Mutating a nanobody against CbpM

The target was the chaperone modulatory protein CbpM from Alphaproteobacteria. Its site was a largely helical surface where leucines and a tyrosine lay among acidic side chains and arginines.

Target sequence: MMSFDVLVTRIDGLDPDDLSRWITNKWVRPKSQSGHYVFEEIDVARVHLIYELREDLDVNEAALPVVLSLLDQLYGLRRHVRAIGDAIEQIASEDMRRALTAHLASQQRRKTDEKEADDIAARS

Starting nanobody: EVQLVESGGGVVQPGGSLRLSCAASGFKLGLAESYWYRQAAGIERELIATIDIYPETYYVDSVKGRFTISRDNSENTMYLQMNSLRAEDTGLYYCARGSLLEAGKYYWGQGTLVTVSS

The predicted pose of the binder on its target:
Amino acid sequence: MMSFDVLVTRIDGLDPDDLSRWITNKWVRPKSQSGHYVFEEIDVARVHLIYELREDLDVNEAALPVVLSLLDQLYGLRRHVRAIGDAIEQIASEDMRRALTAHLASQQRRKTDEKEADDIAARS
Amino acid sequence: EVQLVESGGGVVQPGGSLRLSCAASGFKLGLAESYWYRQAAGIERELIATIDIYPETYYVDSVKGRFTISRDNSENTMYLQMNSLRAEDTGLYYCARGSLLEAGKYYWGQGTLVTVSS
């Protein structure tokens, strides 16, 4: 856990007024205890992410919440897919896992074949 | 220029520990997923640990409970703490990061050698 002042010191070039604004905009949501913000590991990583998007990638103020929303949705989806895979490994029988793997492989082959057919048709 | 440089490999006895480092330059590690891979002789590279932007961490079963991936965004460095090392852990260890712009493209370090011998 980290305080506001320590975080500003730790991230070289972070403006305290910017960090205050990001909290107000709810782009980072630290807990508040006794009138002071407490930044957990996820909050610290979030502040780094916002800072680096703006400073290294020149994402402007209007685009920041859009980029953050898209990243959150993307990684949320990735976590959900991983959790499904983990559940299959824990619960499904060996025969079921083989059947699922074969089914997914055949669907990927169909997608590849359909794309190839579409590309051929587009050239004709 | 994007670079990943691993260090911290060496020779260690079974049951020992090593801490690997991956220093990044030319990009910030906290903007995307980063990975540790390993490669034993004659075998394809194996993904062993992942850290994402939040960070959430993921491990293959063979290293769960023994290895810990972490990242220090201020130092732009990623780590792999390896405990309870076994002979099977011998290999070349690579850090990697996927390209944000080209699906399937990865940036790789040169690797650091870990040898676990009795």

All structures and outcomes here were predicted by computation, and none was measured. Numbering is sequential along each chain and follows no antibody scheme. Mutations were always in the nanobody, each made on the best sequence so far, called the working design.

1. The first design carried E56Y in CDR2, where the glutamate had only grazed target R79. Relative to the starting nanobody, it strengthened the predicted association. The tyrosine lay against R79, suggesting that a broad ring made better use of the arginine's flat surface than a poorly engaged carboxylate did of its charge. This became the working design.

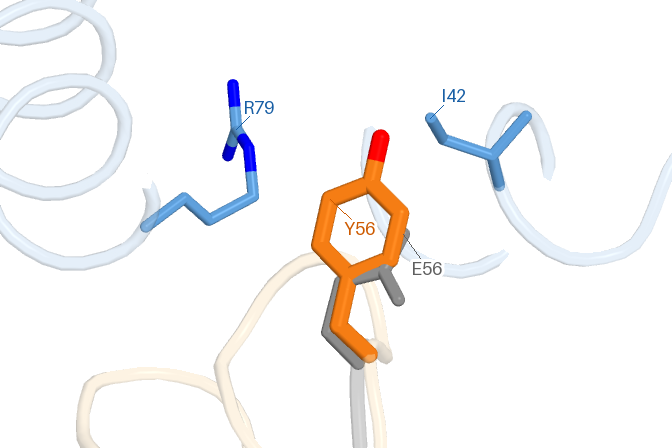
E56Y with target I42 and R79, showing the old side chain in gray, the new one in orange and target residues in blue. These views use one predicted model apiece and draw its polar contacts as dashes; the description keeps to bonds found in a majority of the models.

2. Y54F+Y58D changed two CDR2 tyrosines. Y54 had rested against target I42 and Y75 and hydrogen-bonded to target D72 and the L71 backbone, while Y58 had leaned on target R82. Predicted affinity fell sharply, and the pair was discarded. F54 kept ring contacts but lost the hydrogen bonds, and D58 sat near the like charge of target D86. Either could have hurt, despite a new salt bridge from binder D52 to target R79.

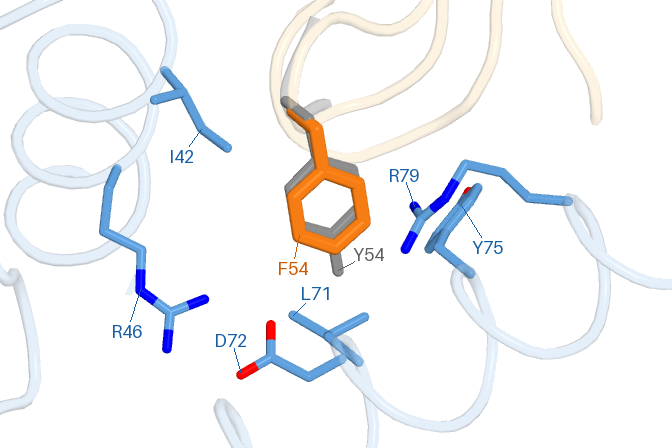
Y54F with target I42, R46, L71, D72, Y75 and R79.

3. Y54F alone removed just the hydroxyl that had bonded to target L71 and D72. Modelled recognition was poorer than in the working design, so tyrosine stayed. The phenyl ring still met target D72 and Y75, which pointed to the hydrogen bonds as useful in this background. The milder loss also implied that Y58D had added to the damage in design 2.

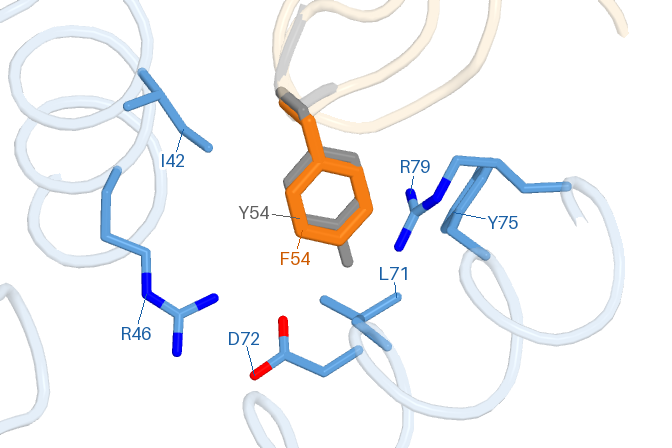
Y54F among target residues including L71, D72 and Y75.

4. T50I replaced a CDR2 threonine at the very edge of contact with target R82. Its computed effect on binding was about neutral, and it was not carried forward. The isoleucine reached R82, and elsewhere binder D52 gained a salt bridge to target R79 and binder Y58 a hydrogen bond to target D86. The contacts did not explain why these additions brought no benefit.

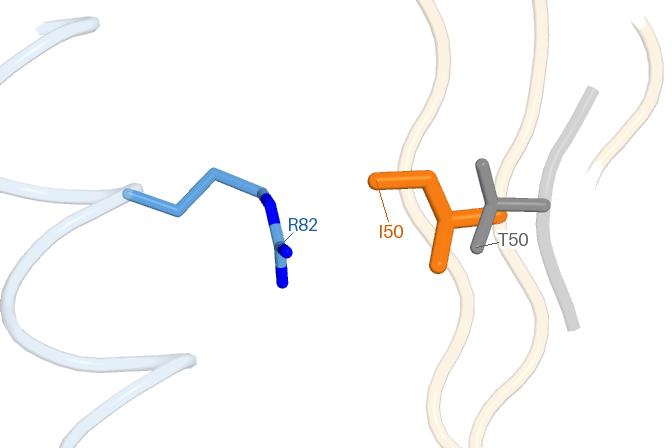
T50I beside target R82.

5. K28S+Y54F shortened a CDR1 lysine that had lain along target E52 and D56, and removed the hydroxyl directed at target L71 and D72. The pair was predicted to be affinity-reducing and was dropped. S28 hydrogen-bonded to target E52, F54 made no hydrogen bonds, and binder I53 left target L71. Y54F alone had fared similarly, so no clear cost could be assigned to the serine.

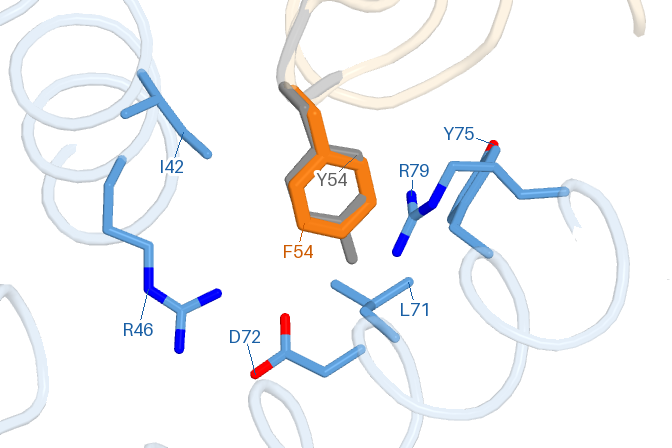
Y54F, with target I42, D72 and Y75 among its neighbors.

6. P55Q+Y56Q replaced adjacent CDR2 residues that had contacted target E41 and R79, respectively. Relative to the working design, it greatly weakened the predicted association and was set aside. Neither glutamine held a stable contact, although binder L31 and I53 picked up target E52 and L49. Trading rigid rings for flexible polar chains probably cost packing, loop shape or both.

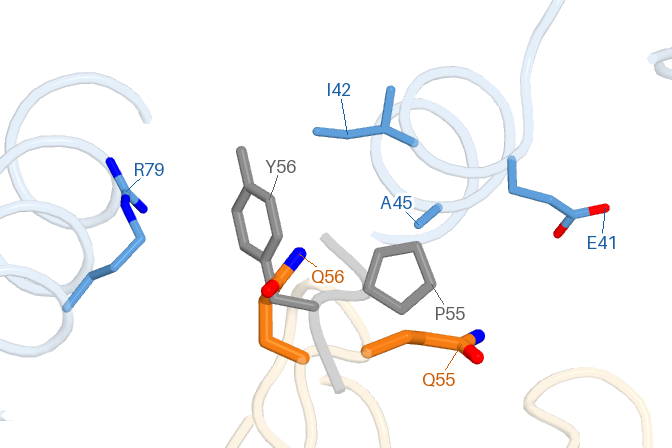
P55Q+Y56Q with target E41, I42, A45 and R79.

7. Y54F+S99H combined removal of the hydroxyl at target L71 and D72 with a change to a CDR3 serine that had no settled contact. Predicted affinity went down, leaving the working design in place. H99 likewise found no partner, and F54 sat against target I42, D72 and Y75 without hydrogen bonding. The missing hydroxyl seemed enough to account for the result.

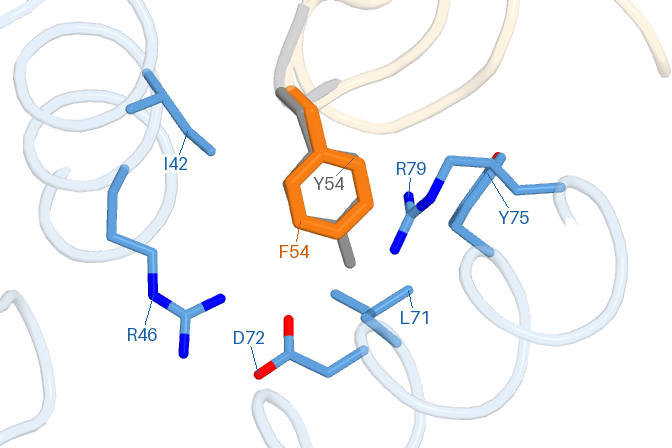
Y54F near target I42, R46, L71, D72, Y75 and R79.

8. G30R+Y58M altered a CDR1 glycine that had skimmed target L49 and the tyrosine lying on target R82. Modelled recognition was much poorer, and neither mutation was kept. R30 formed a salt bridge with target E52, but M58 only brushed target D86. Binder K28, P55 and N73 also lost their respective contacts with target E52, E41 and H48. The bulky arginine may have displaced the nanobody, or the lost ring may have loosened it; the two were not separated.

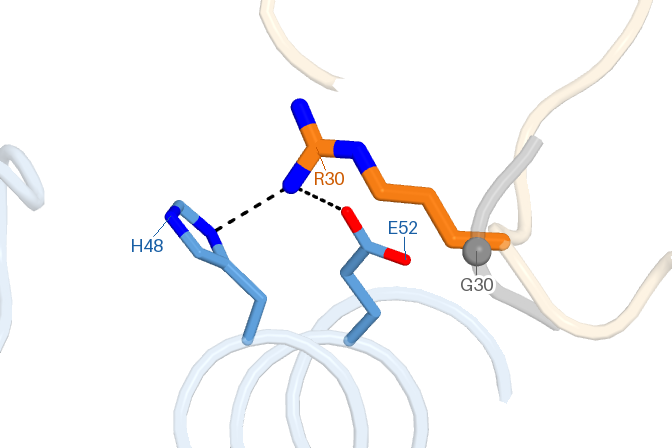
G30R with target H48 and E52.

9. Y54R+Y56D put charges in place of the tyrosine nestled among target I42, L71, D72 and Y75 and the one against target R79. The change was computed to be strongly affinity-reducing and was rejected. R54 contacted target Y75 and bonded to its backbone, giving up L71 and D72, while binder D56 formed a salt bridge with R79. These polar interactions apparently could not replace the fit of the rings.

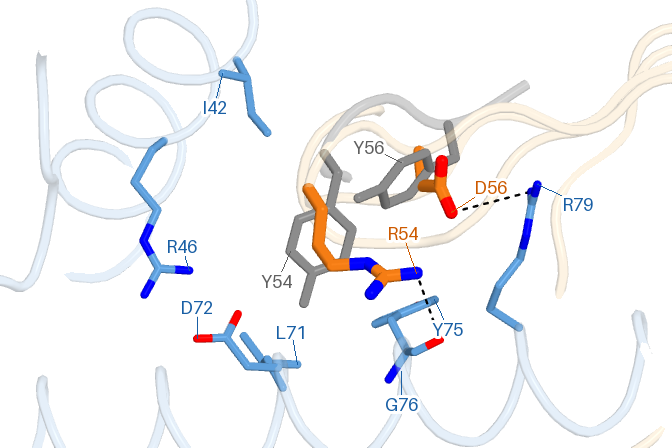
Y54R+Y56D among target residues including D72, Y75, G76 and R79.

10. Y35D+Y56L replaced a CDR1 tyrosine in marginal contact with target R78 and the tyrosine on target R79. It greatly weakened the predicted association, so the working design stood. The nanobody could not be placed reliably on the target, leaving no contacts to interpret and no way to apportion the loss.

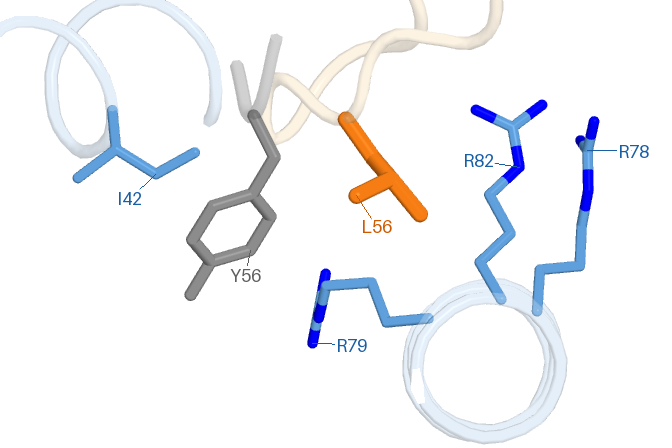
Y56L with target I42, R78, R79 and R82.

11. Y56R changed only the ring resting on target R79. Expected affinity went down, and tyrosine was retained. The new arginine still lay against R79 but brought positive charges together, and binder I53 lost touch with target L71. Repulsion was a likely cause, consistent with an uncharged aromatic suiting this position.

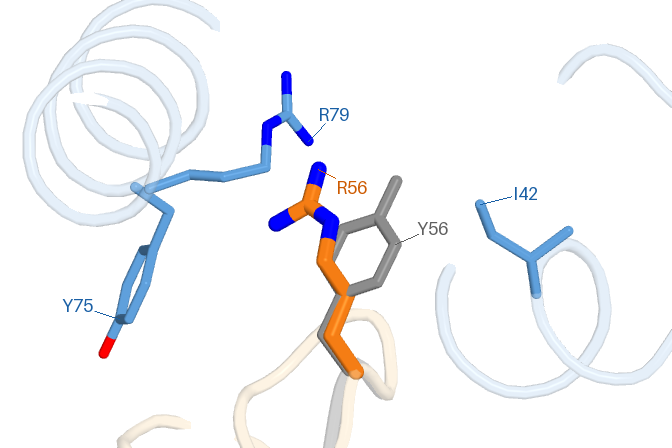
Y56R with target I42, Y75 and R79.

12. Y54E substituted an acid for the tyrosine that had contacted target I42 and Y75 and bonded to L71 and D72. Predicted recognition was far poorer, and the mutation was dropped. E54 made a salt bridge with target R79 but lay close to target D72. It probably paid for that repulsion as well as for losing both the ring and a hydrogen-bond donor.

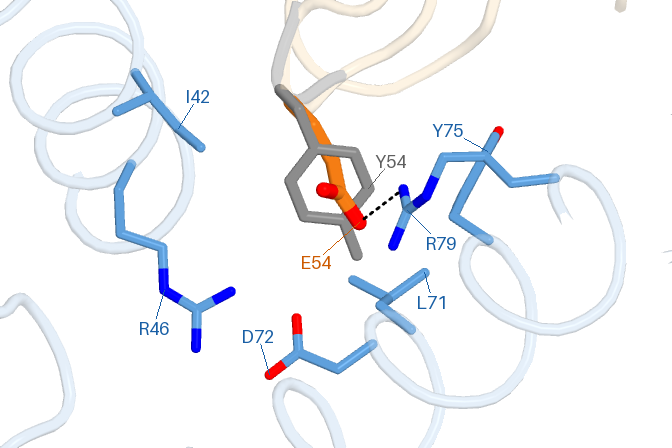
Y54E among target residues including D72, Y75 and R79.

13. P55Y replaced the CDR2 proline that had sat against target E41. The computed effect on binding was severely detrimental, so proline stayed. The tyrosine contacted target A45 instead. Proline restricts the backbone and may have held the flanking binder Y54 and Y56 in position, which would also fit the result with glutamine in design 6.

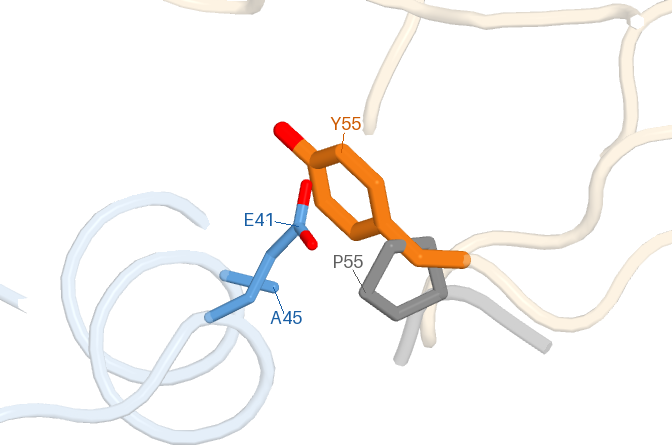
P55Y with target E41 and A45.

14. G30A+E33D made two small changes in CDR1. The glycine had scarcely reached target L49, while the glutamate had lain on target Y75 and formed salt bridges with R78 and R82. The pair was predicted to be affinity-enhancing and joined the working design. A30 contacted target H48, and D33 gave up R82 but kept R78 and added a hydrogen bond to Y75. Binder L31 and I53 also gained contacts with target E52 and L49. The loop may have seated more snugly, though neither mutation could be credited alone.

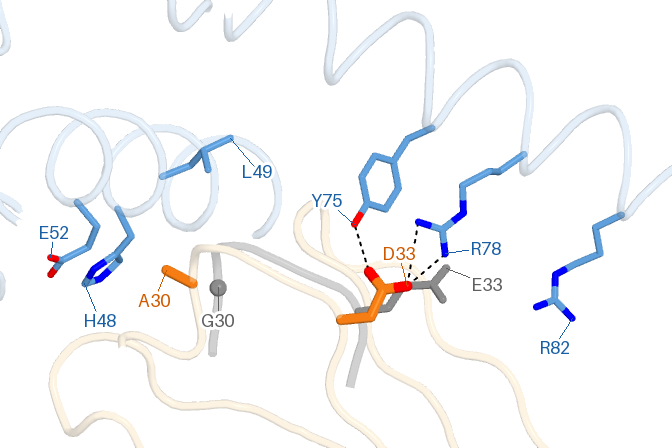
G30A+E33D with target H48, L49, E52, Y75, R78 and R82.

15. Y54F was made on this new working design, where the tyrosine had rested on target Y75 and hydrogen-bonded to the target's D72 side chain and L71 and D72 backbone. It left the predicted association essentially unaltered and was not adopted. F54 contacted target D72 and Y75 without hydrogen bonds, as in design 3. The revised CDR1 may have made the hydroxyl dispensable, but the contacts did not show how.

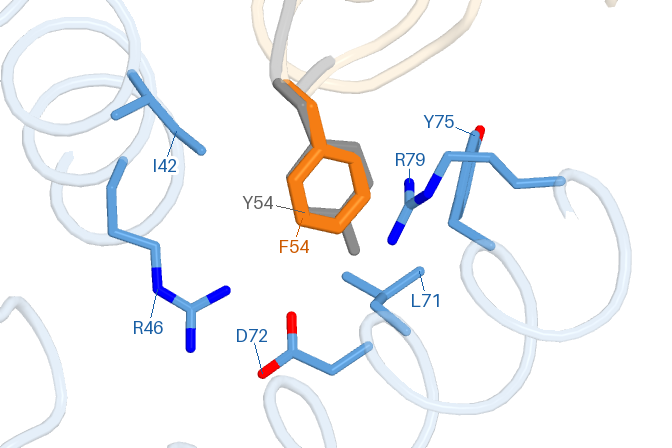
Y54F alongside target residues including L71, D72 and Y75.

The best design overall was G30A+E33D+E56Y, predicted to bind far better than the starting nanobody, with moderate confidence in its modelled interface.

Final nanobody: EVQLVESGGGVVQPGGSLRLSCAASGFKLALADSYWYRQAAGIERELIATIDIYPYTYYVDSVKGRFTISRDNSENTMYLQMNSLRAEDTGLYYCARGSLLEAGKYYWGQGTLVTVSS

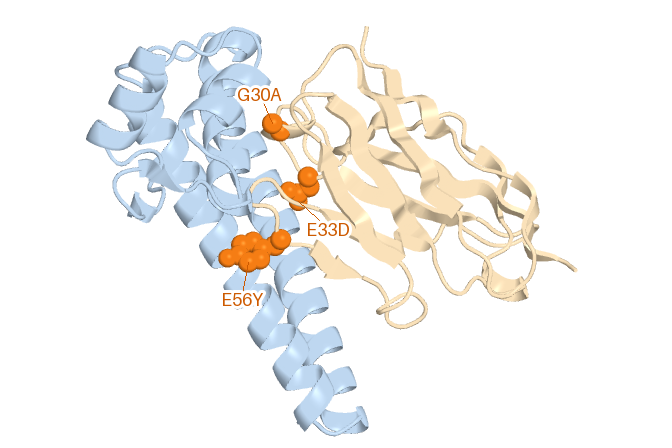
The final complex, with the target in pale blue, the nanobody in pale orange and side chains that differ from the start as orange spheres.

The predictions favored an interface carried by CDR1 and CDR2, with binder D33, D52, I53 and Y54 gathered around target Y75. In CDR2 they favored an aromatic ring at 54, proline at 55, and tyrosine at 56 against target R79 and probably at 58 against target R82. Tyrosine was the safer ring at 54, since phenylalanine matched it only alongside G30A+E33D. In CDR1 they favored alanine at 30 together with aspartate at 33, facing target H48 and R78 respectively. Binder L31 lay against target L53 and L57, and framework D72, N73 and S74 engaged target R10 and H48, though these positions were never varied.

The predictions argued against placing like charges beside target D72, R79 or D86, and against exchanging the CDR2 rings for charged or flexible side chains. Several designs gained a salt bridge and still lost much predicted affinity, so on this surface charge pairing seemed a poor substitute for ring packing and loop shape.